The starting design is a 92-residue minibinder that lays two helices against the flagellar protein FlhE from Yersinia. Every structure and outcome described here is computed rather than measured.

Target sequence: MLTCLSRRVLVGLFSIGILPLNAMASGSWVADDIGITQSVRGVAISAKPLQSPVALAQDNARIVSISWRYQLMSAAPDGLQVKLCTPTRCMPLEGGSGLSRGLAGEAAATQLTFIYFIAGKGRVNPPLQVINHQVIVNYR

Starting binder: SEEKRQEIYKVIFNVLQELRKKGFEKEAREIYEIYKIIRANPGKYKKQFEKMYKILKKLKDPKEKDEELKKMAKLIKKAGKEFKEEMKRENQ

Predicted starting complex, target first:
């Protein structure tokens, strides 16, 4: 009776004390910045690139997904198109915030650039003013 | 009102854009962090506007007579006074 109970208790305690290494290898980084001002249609504007504020533990970490947000000073102008880019490719952003796997597989230590474009010709009034934009990069 | 606060936030935003254009990236980032605090917690404005003003007053331009840096500091000081008046109205 006691020997069976003590064996079960040891197994249970051992199982509780072990965390999987894969859970500790997963990570994320967050970066944000003040956005841009654009007063004309038909001309793309690139914001200052975002990158991890800290060195990543693994040099070869890869993006799994990105949670993004950009906040506007005023209502979005008609024809606003926003994309998020690594040096190699871009994903379009639908709406002012979301979660996407569109850049999965890119290096987690990469720079990410918000690019703003307003379709059409002429001026935008009031101008597009992006208060800030943010990424949360989930990687493994 | 929220509209009046947004006008004042626009002043800070424009100062940030000008600092970045002039190459004061560190100071622009510091003021951006302060700006986020004010937007999230408007009641904390007094200390935060003082911090922004001090950052701008410390800027040294090799040209030393940069009137645009002086204008930015004055704009932030004026914005702080206007924000104080707005917070006073909202607490009535």
């Amino acid at each position: 009776m006691l020997t069976c109970l003590s064996r079960r208790v040891l197994v249970g305690l051992f199982s509780i004390g072990i965390l999987p290494l894969n859970a500790m290898a997963s990570g994320s980084w967050v970066a944000d910045d003040i956005g841009i001002t654009q007063s004309v249609r038909g001309v793309a504007i690139s914001a200052k690139p975002l990158q991890s504020p800290v060195a990543l533990a693994q040099d070869n970490a890869r993006i799994v997904s990105i949670s993004w947000r950009y906040q506007l000073m005023s209502a979005a102008p008609d024809g606003l198109q926003v994309k998020l880019c690594t040096p190699t490719r871009c994903m379009p952003l639908e709406g002012g915030s979301g979660l996407s796997r569109g850049l999965a597989g890119e290096a987690a230590a990469t720079q990410l650039t918000f690019i703003y474009f307003i379709a059409g010709k002429g001026r935008v009034n009031p101008p597009l003013q992006v208060i800030n934009h943010q990424v949360i990069v989930n990687y493994r | 009102s929220e509209e009046k606060r947004q006008e004042i936030y626009k002043v800070i935003f424009n100062v940030l854009q000008e600092l970045r254009k002039k190459g004061f990236e560190k100071e622009a980032r510091e003021i951006y962090e302060i700006y986020k605090i004010i937007r999230a917690n408007p009641g904390k404005y007094k200390k935060q506007f003082e911090k922004m003003y001090k950052i701008l007053k410390k800027l040294k331009d090799p040209k030393e007579k940069d009137e645009e840096l002086k204008k930015m500091a004055k704009l932030i000081k004026k914005a702080g006074k206007e924000f104080k008046e707005e917070m006073k109205r909202e607490n009535q």

The site consists of the target's strand segments D32–T37 and Q129–N132, together with loop residues such as K48 and M73. From binder helix 1, F13 sits among target I34, M73 and Q129–I131, Q17 hydrogen-bonds to the backbone of target G35, and R20 pairs with target D33. From helix 2, Y32 lies across target D32–I34 and N132, R29 and K36 form salt bridges to the aspartates, and Y35 and R39 rest against target I131. Mutations always refer to the binder.

## R20I and Y32S

Binder R20 forms a salt bridge with target D33, while Y32 hydrogen-bonds to target D32 and the D33 backbone and covers I34 and N132. Predicted target engagement is greatly reduced relative to the start, which remains the running best. The variant cannot be placed reliably on the target. Losing both a charge pair and a broad aromatic surface is probably too much, though their shares cannot be separated.

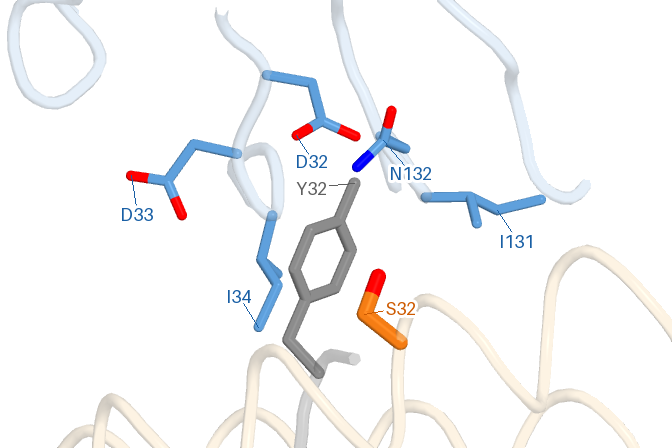
Y32S near target D32, D33, I34 and N132, with the old side chain gray, the new one orange and target residues blue. Each close-up shows one of several predicted models, with close polar atoms joined by dashes; the discussion ignores those that don't recur across predictions.

## Y35W

Y35, on binder helix 2, leans on target I131. The predicted verdict is a much improved binder, and Y35W is carried forward. The tryptophan touches the same isoleucine, so no new partner explains the gain. Perhaps this nonpolar spot prefers a ring without tyrosine's hydroxyl.

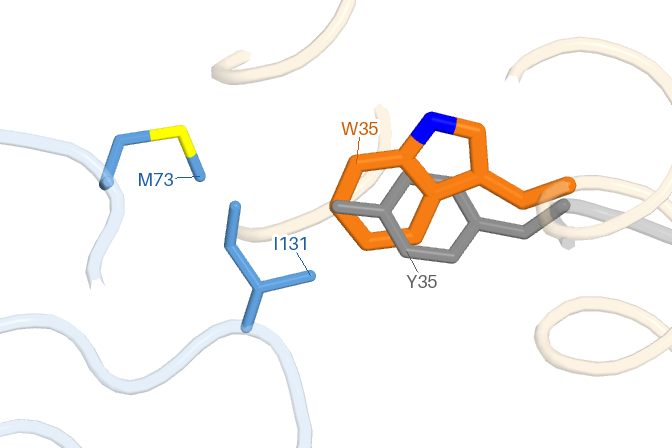
Y35W with target M73 and I131.

## F13H

Binder F13 nestles against target I34, M73 and Q129–I131. The modeled complex suggests that histidine loosens binding, so the running best stands. H13 keeps target I34 and M73 and hydrogen-bonds to T37 and the V130 backbone, but gives up the packing along Q129–I131. The new bonds probably do not repay the cost of taking a polar ring out of water.

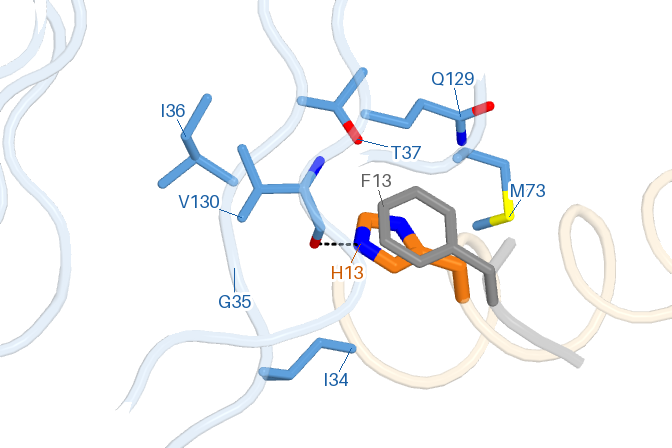
F13H among target I34, T37, M73, Q129 and V130.

## Q17D

The amide of binder Q17 reaches from helix 1 to the backbone of target G35. The prediction flags a large affinity loss, and the mutation is dropped. D17 bonds to target T37 instead, and the binder shifts: its R20 takes up the G35 backbone, while F13 loses target I34, Q129 and V130. Aspartate is shorter and cannot donate a hydrogen bond, so it likely fails to hold the helix in register.

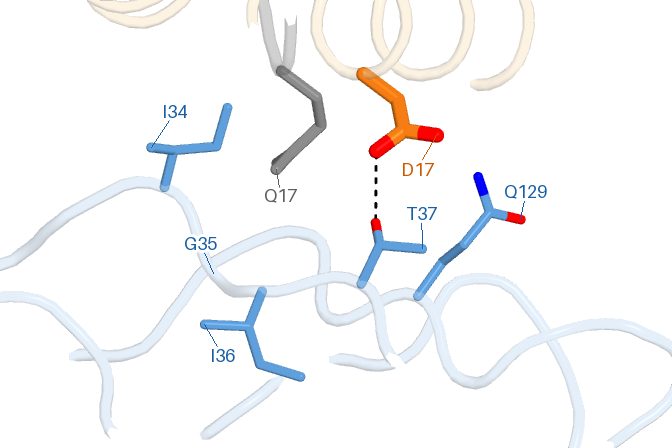
Q17D beside target I34, G35, I36 and T37.

## K10N and R39L

Binder K10 lies against target M73, and R39 now only grazes target Q71, I131 and N132. With both replaced, the predicted grip tightens, and this variant becomes the running best. N10 hydrogen-bonds to target Q129, L39 stays peripheral, and target I34 trades its contact with binder F13 for one with R20. The new bond may help, as may a nonpolar neighbor for target I131, but neither mutation is tested alone.

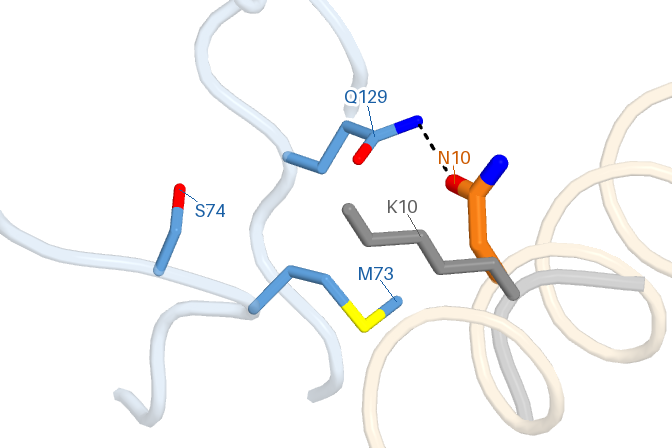
K10N with target M73, S74 and Q129.

## Y9W and R29H

Binder Y9 just brushes target M73, whereas R29 bridges target D32 and D33 and bonds to the D32 backbone. Computed engagement falls relative to the running best, and neither mutation is kept. W9 makes fuller contact with the methionine, but H29 finds no lasting partner. The likely cost is the lost salt bridges, which a short, mostly neutral histidine cannot replace, although W9 may contribute.

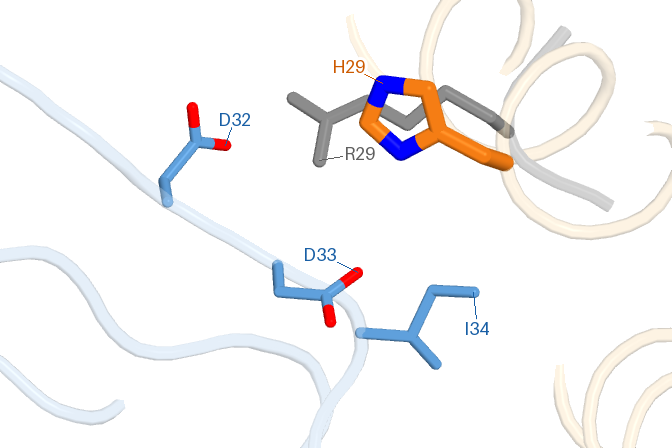
R29H opposite target D32, D33 and I34.

## E33K

E33, on binder helix 2, sits close to target D32, acid beside acid. The charge reversal yields a binder predicted to be impaired, so the glutamate stays. K33 makes no stable contact, and binder R29 loses both its salt bridge and its backbone bond to target D32. One plausible reading is that E33 helps position that arginine from a helical turn away, whereas lysine repels it.

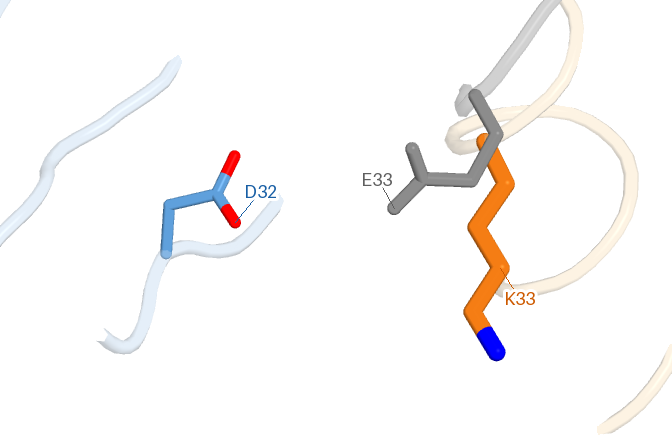
E33K near target D32.

## Q6K and W35F

Binder Q6 hydrogen-bonds to the backbone of target M73, and W35 covers target I131. The modeled complex suggests essentially unchanged binding, and the running best is retained. K6 preserves the backbone bond, F35 only skims the isoleucine, and target I34 passes from binder R20 back to F13. Phenylalanine may be an adequate nonpolar substitute, or the two mutations may offset each other.

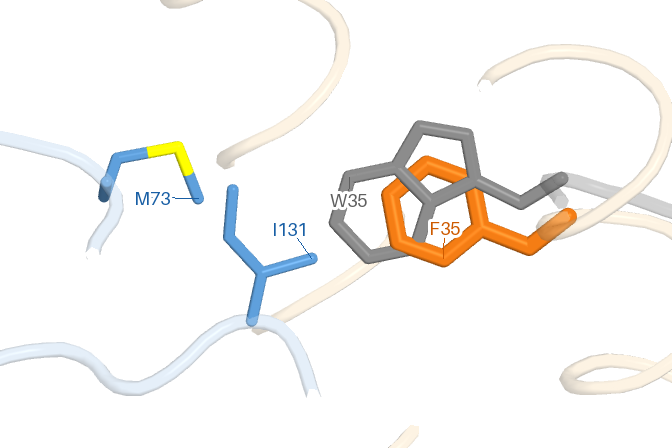
W35F with target M73 and I131.

## Q17T

Binder Q17 still holds the backbone of target G35. Threonine is flagged for a predicted loss of affinity and is not carried forward. The backbone bond disappears, T17 makes only glancing contact with target I34 and T37, and binder F13 loses its contact with T37. Threonine is neutral and polar like glutamine, so the missing property is probably reach.

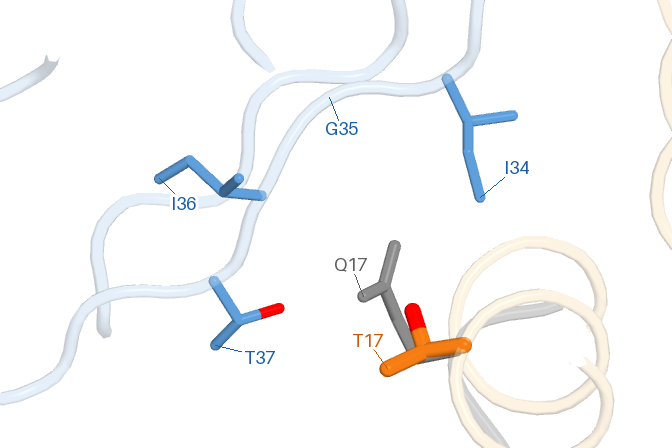
Q17T alongside target I34, G35 and T37.

## Y32A

Binder Y32 hydrogen-bonds to target D32 and spreads its ring over D32–I34 and N132. Cutting it back to alanine greatly loosens the predicted grip, and the tyrosine stays. No dependable binding arrangement emerges. Because this is a single mutation, it points to the tyrosine as an anchor whose surface a methyl group cannot supply.

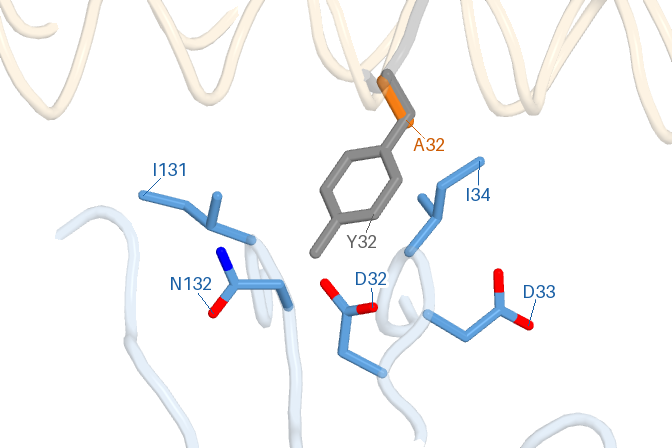
Y32A laid onto the earlier design's pose, with target D32, D33, I34 and N132.

## R20E and Y32F

Binder R20 pairs with target D33 and touches I34, but also lies near the positive K48; binder Y32 offers its hydroxyl to target D32. Predicted engagement is reduced, leaving the running best in place. E20 gains a salt bridge to target K48 but faces the negative D33, and F32 keeps the ring packing without the hydrogen bond. Binder E25 also loses its bridge to target K48, and Q17 swaps target G35 for T37. Either the rearranged charges or the missing hydroxyl could be responsible.

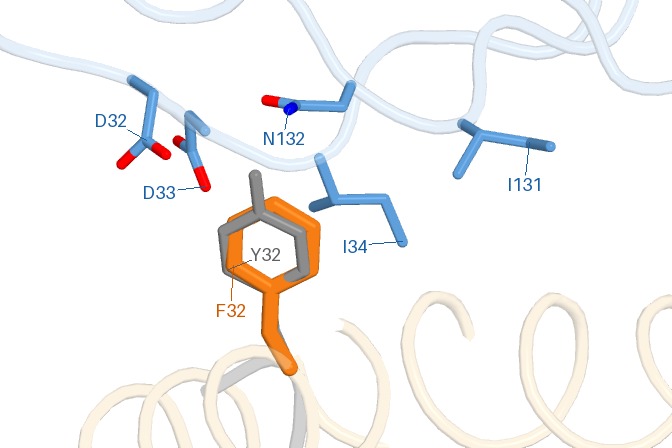
Y32F against target D32, D33, I34 and N132.

## F13L

In the running best, F13 touches target T37, M73 and Q129–I131. The computed verdict is an improved binder, and F13L joins the running best. Leucine itself contacts only target M73, but binder Q6 and Y9 now settle against that methionine, and Q17 adds a bond to target T37. A smaller nonpolar side chain seems to let helix 1 seat better as a whole.

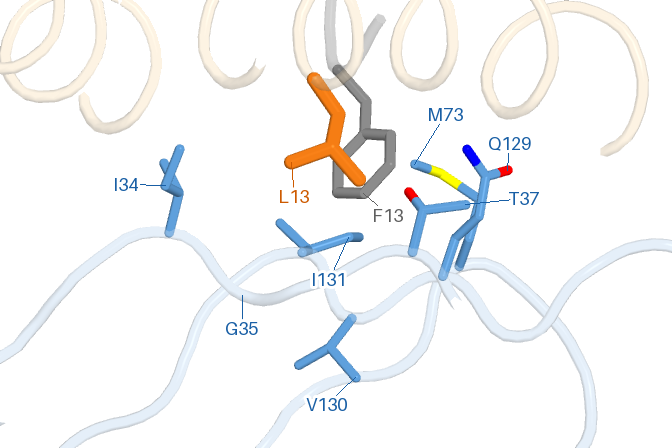
F13L among target T37, M73, Q129, V130 and I131.

## Q6W and L13W

Binder Q6 and L13 both touch target M73, and Q6 also bonds to its backbone. The modeled complex suggests much looser binding, and the pair is discarded. W6 touches target M73 and I131 without the backbone bond. W13 spreads over target I36, T37, M73 and Q129–I131, bonding to the V130 and I131 backbone. Meanwhile binder Y9 loses target M73, and Q17 loses T37. Despite those extensive new contacts, bulk at one or both positions may prop the helix out of place.

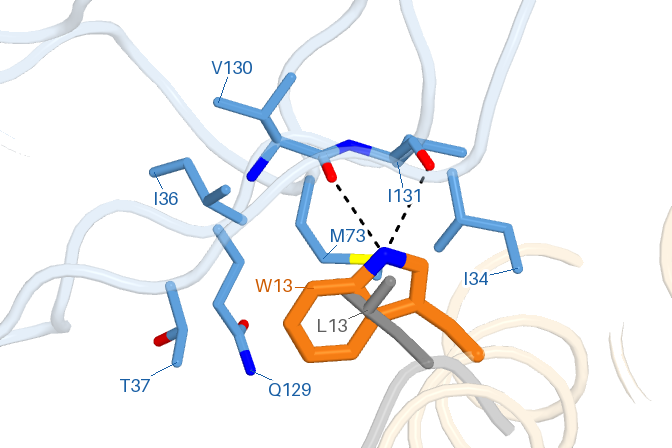
L13W with target I36, T37, M73, V130 and I131.

## L13M and Y32H

Binder L13 rests on target M73, while Y32 covers target D32–I34 and N132 and now hydrogen-bonds to both D32 and N132. The prediction flags a large drop in affinity, so the running best holds. M13 moves to target I34, and binder Q6 lets go of M73. H32 retains target I34 and N132 and bonds to the I131 backbone, but leaves both aspartates. Each helix appears to lose part of its footing, and neither mutation can be singled out.

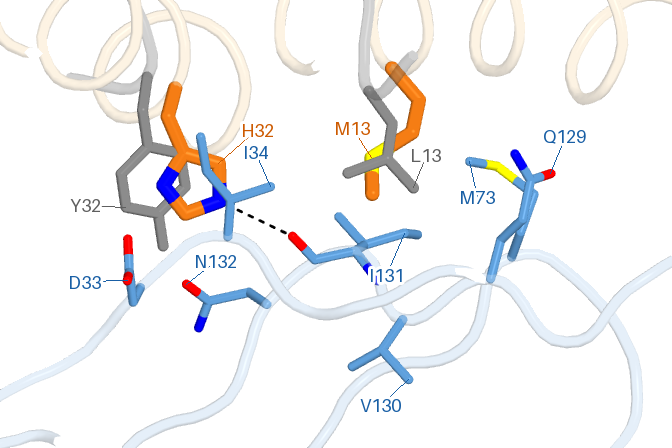
Y32H and L13M with target D33, I34, M73, I131 and N132.

## Q6K and Q17K

Both binder glutamines bond to the target's backbone, Q6 at M73 and Q17 at G35, and Q17 also bonds to target T37. With two lysines the predicted grip is far looser, and the variant is set aside. There is no trustworthy pose to inspect. Since Q6K is tolerated alongside W35F, position 17 is the likelier cause.

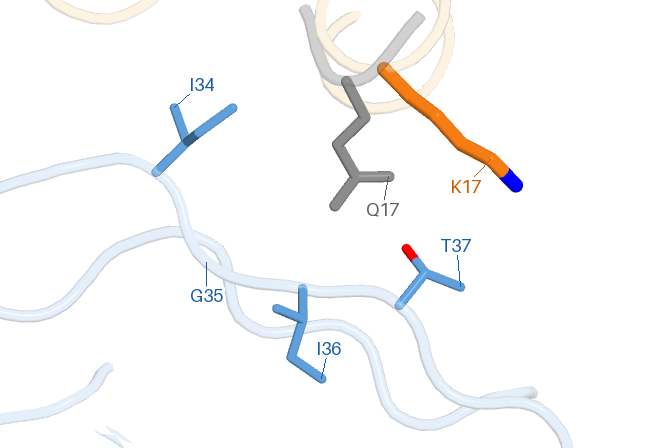
Q17K from the double variant, laid onto the earlier design's pose beside target I34–T37.

## Q17K

Here binder Q6 is left alone, and only Q17, with its bonds to target G35 and T37, is replaced. Predicted engagement again falls far below the running best, and the binder finds no reliable placement, so Q17K suffices for the loss and is not kept. A long, charged lysine probably cannot stand in for a neutral amide that both donates and accepts hydrogen bonds.

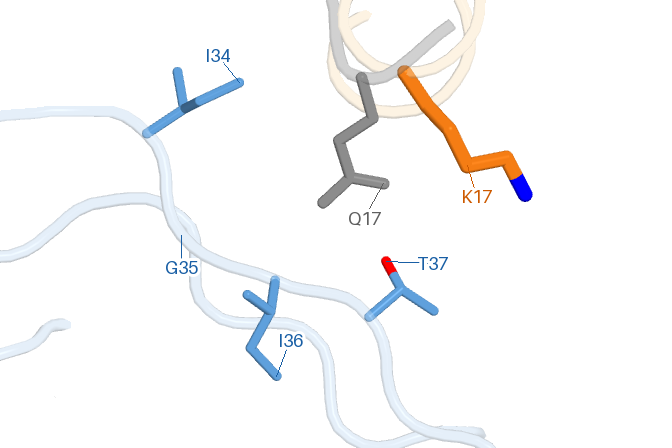
Q17K alone, laid onto the earlier design's pose beside target I34–T37.

## The overall best

The best design carries K10N, F13L, Y35W and R39L. It is predicted to bind far better than the start, with a confidently modeled interface.

Final binder: SEEKRQEIYNVILNVLQELRKKGFEKEAREIYEIWKIILANPGKYKKQFEKMYKILKKLKDPKEKDEELKKMAKLIKKAGKEFKEEMKRENQ

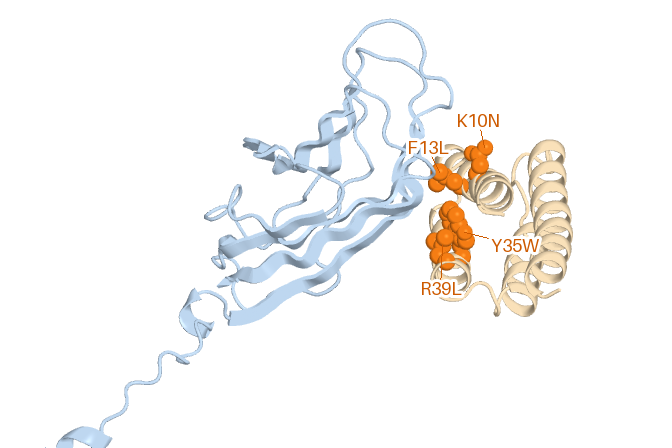
The whole final complex, with the target pale blue, the binder pale orange and side chains that differ from the start as orange spheres.

## What the target wants

The predictions favor two anchors on the binder: a tyrosine at 32, lying across target D32–I34 and N132, and a glutamine at 17, reaching the target's G35 backbone and T37. Around them, they favor arginines at binder 20 and 29 facing the target's aspartates, though these are only changed in double variants. Binder E33 is preferred to lysine despite its acidic neighbor.

On the nonpolar side, the predictions favor leucine at binder 13 against target M73, and tryptophan over tyrosine at 35 against target I131, with phenylalanine a possible alternative. Binder N10 and L39, beside target Q129 and I131 respectively, are favored as a pair.

They disfavor shortening or charging binder position 17, removing the ring at 32, and placing a polar or, probably, very bulky residue at 13. Extra contacts at one position are a poor guide here, because they can come at the expense of those its neighbors make.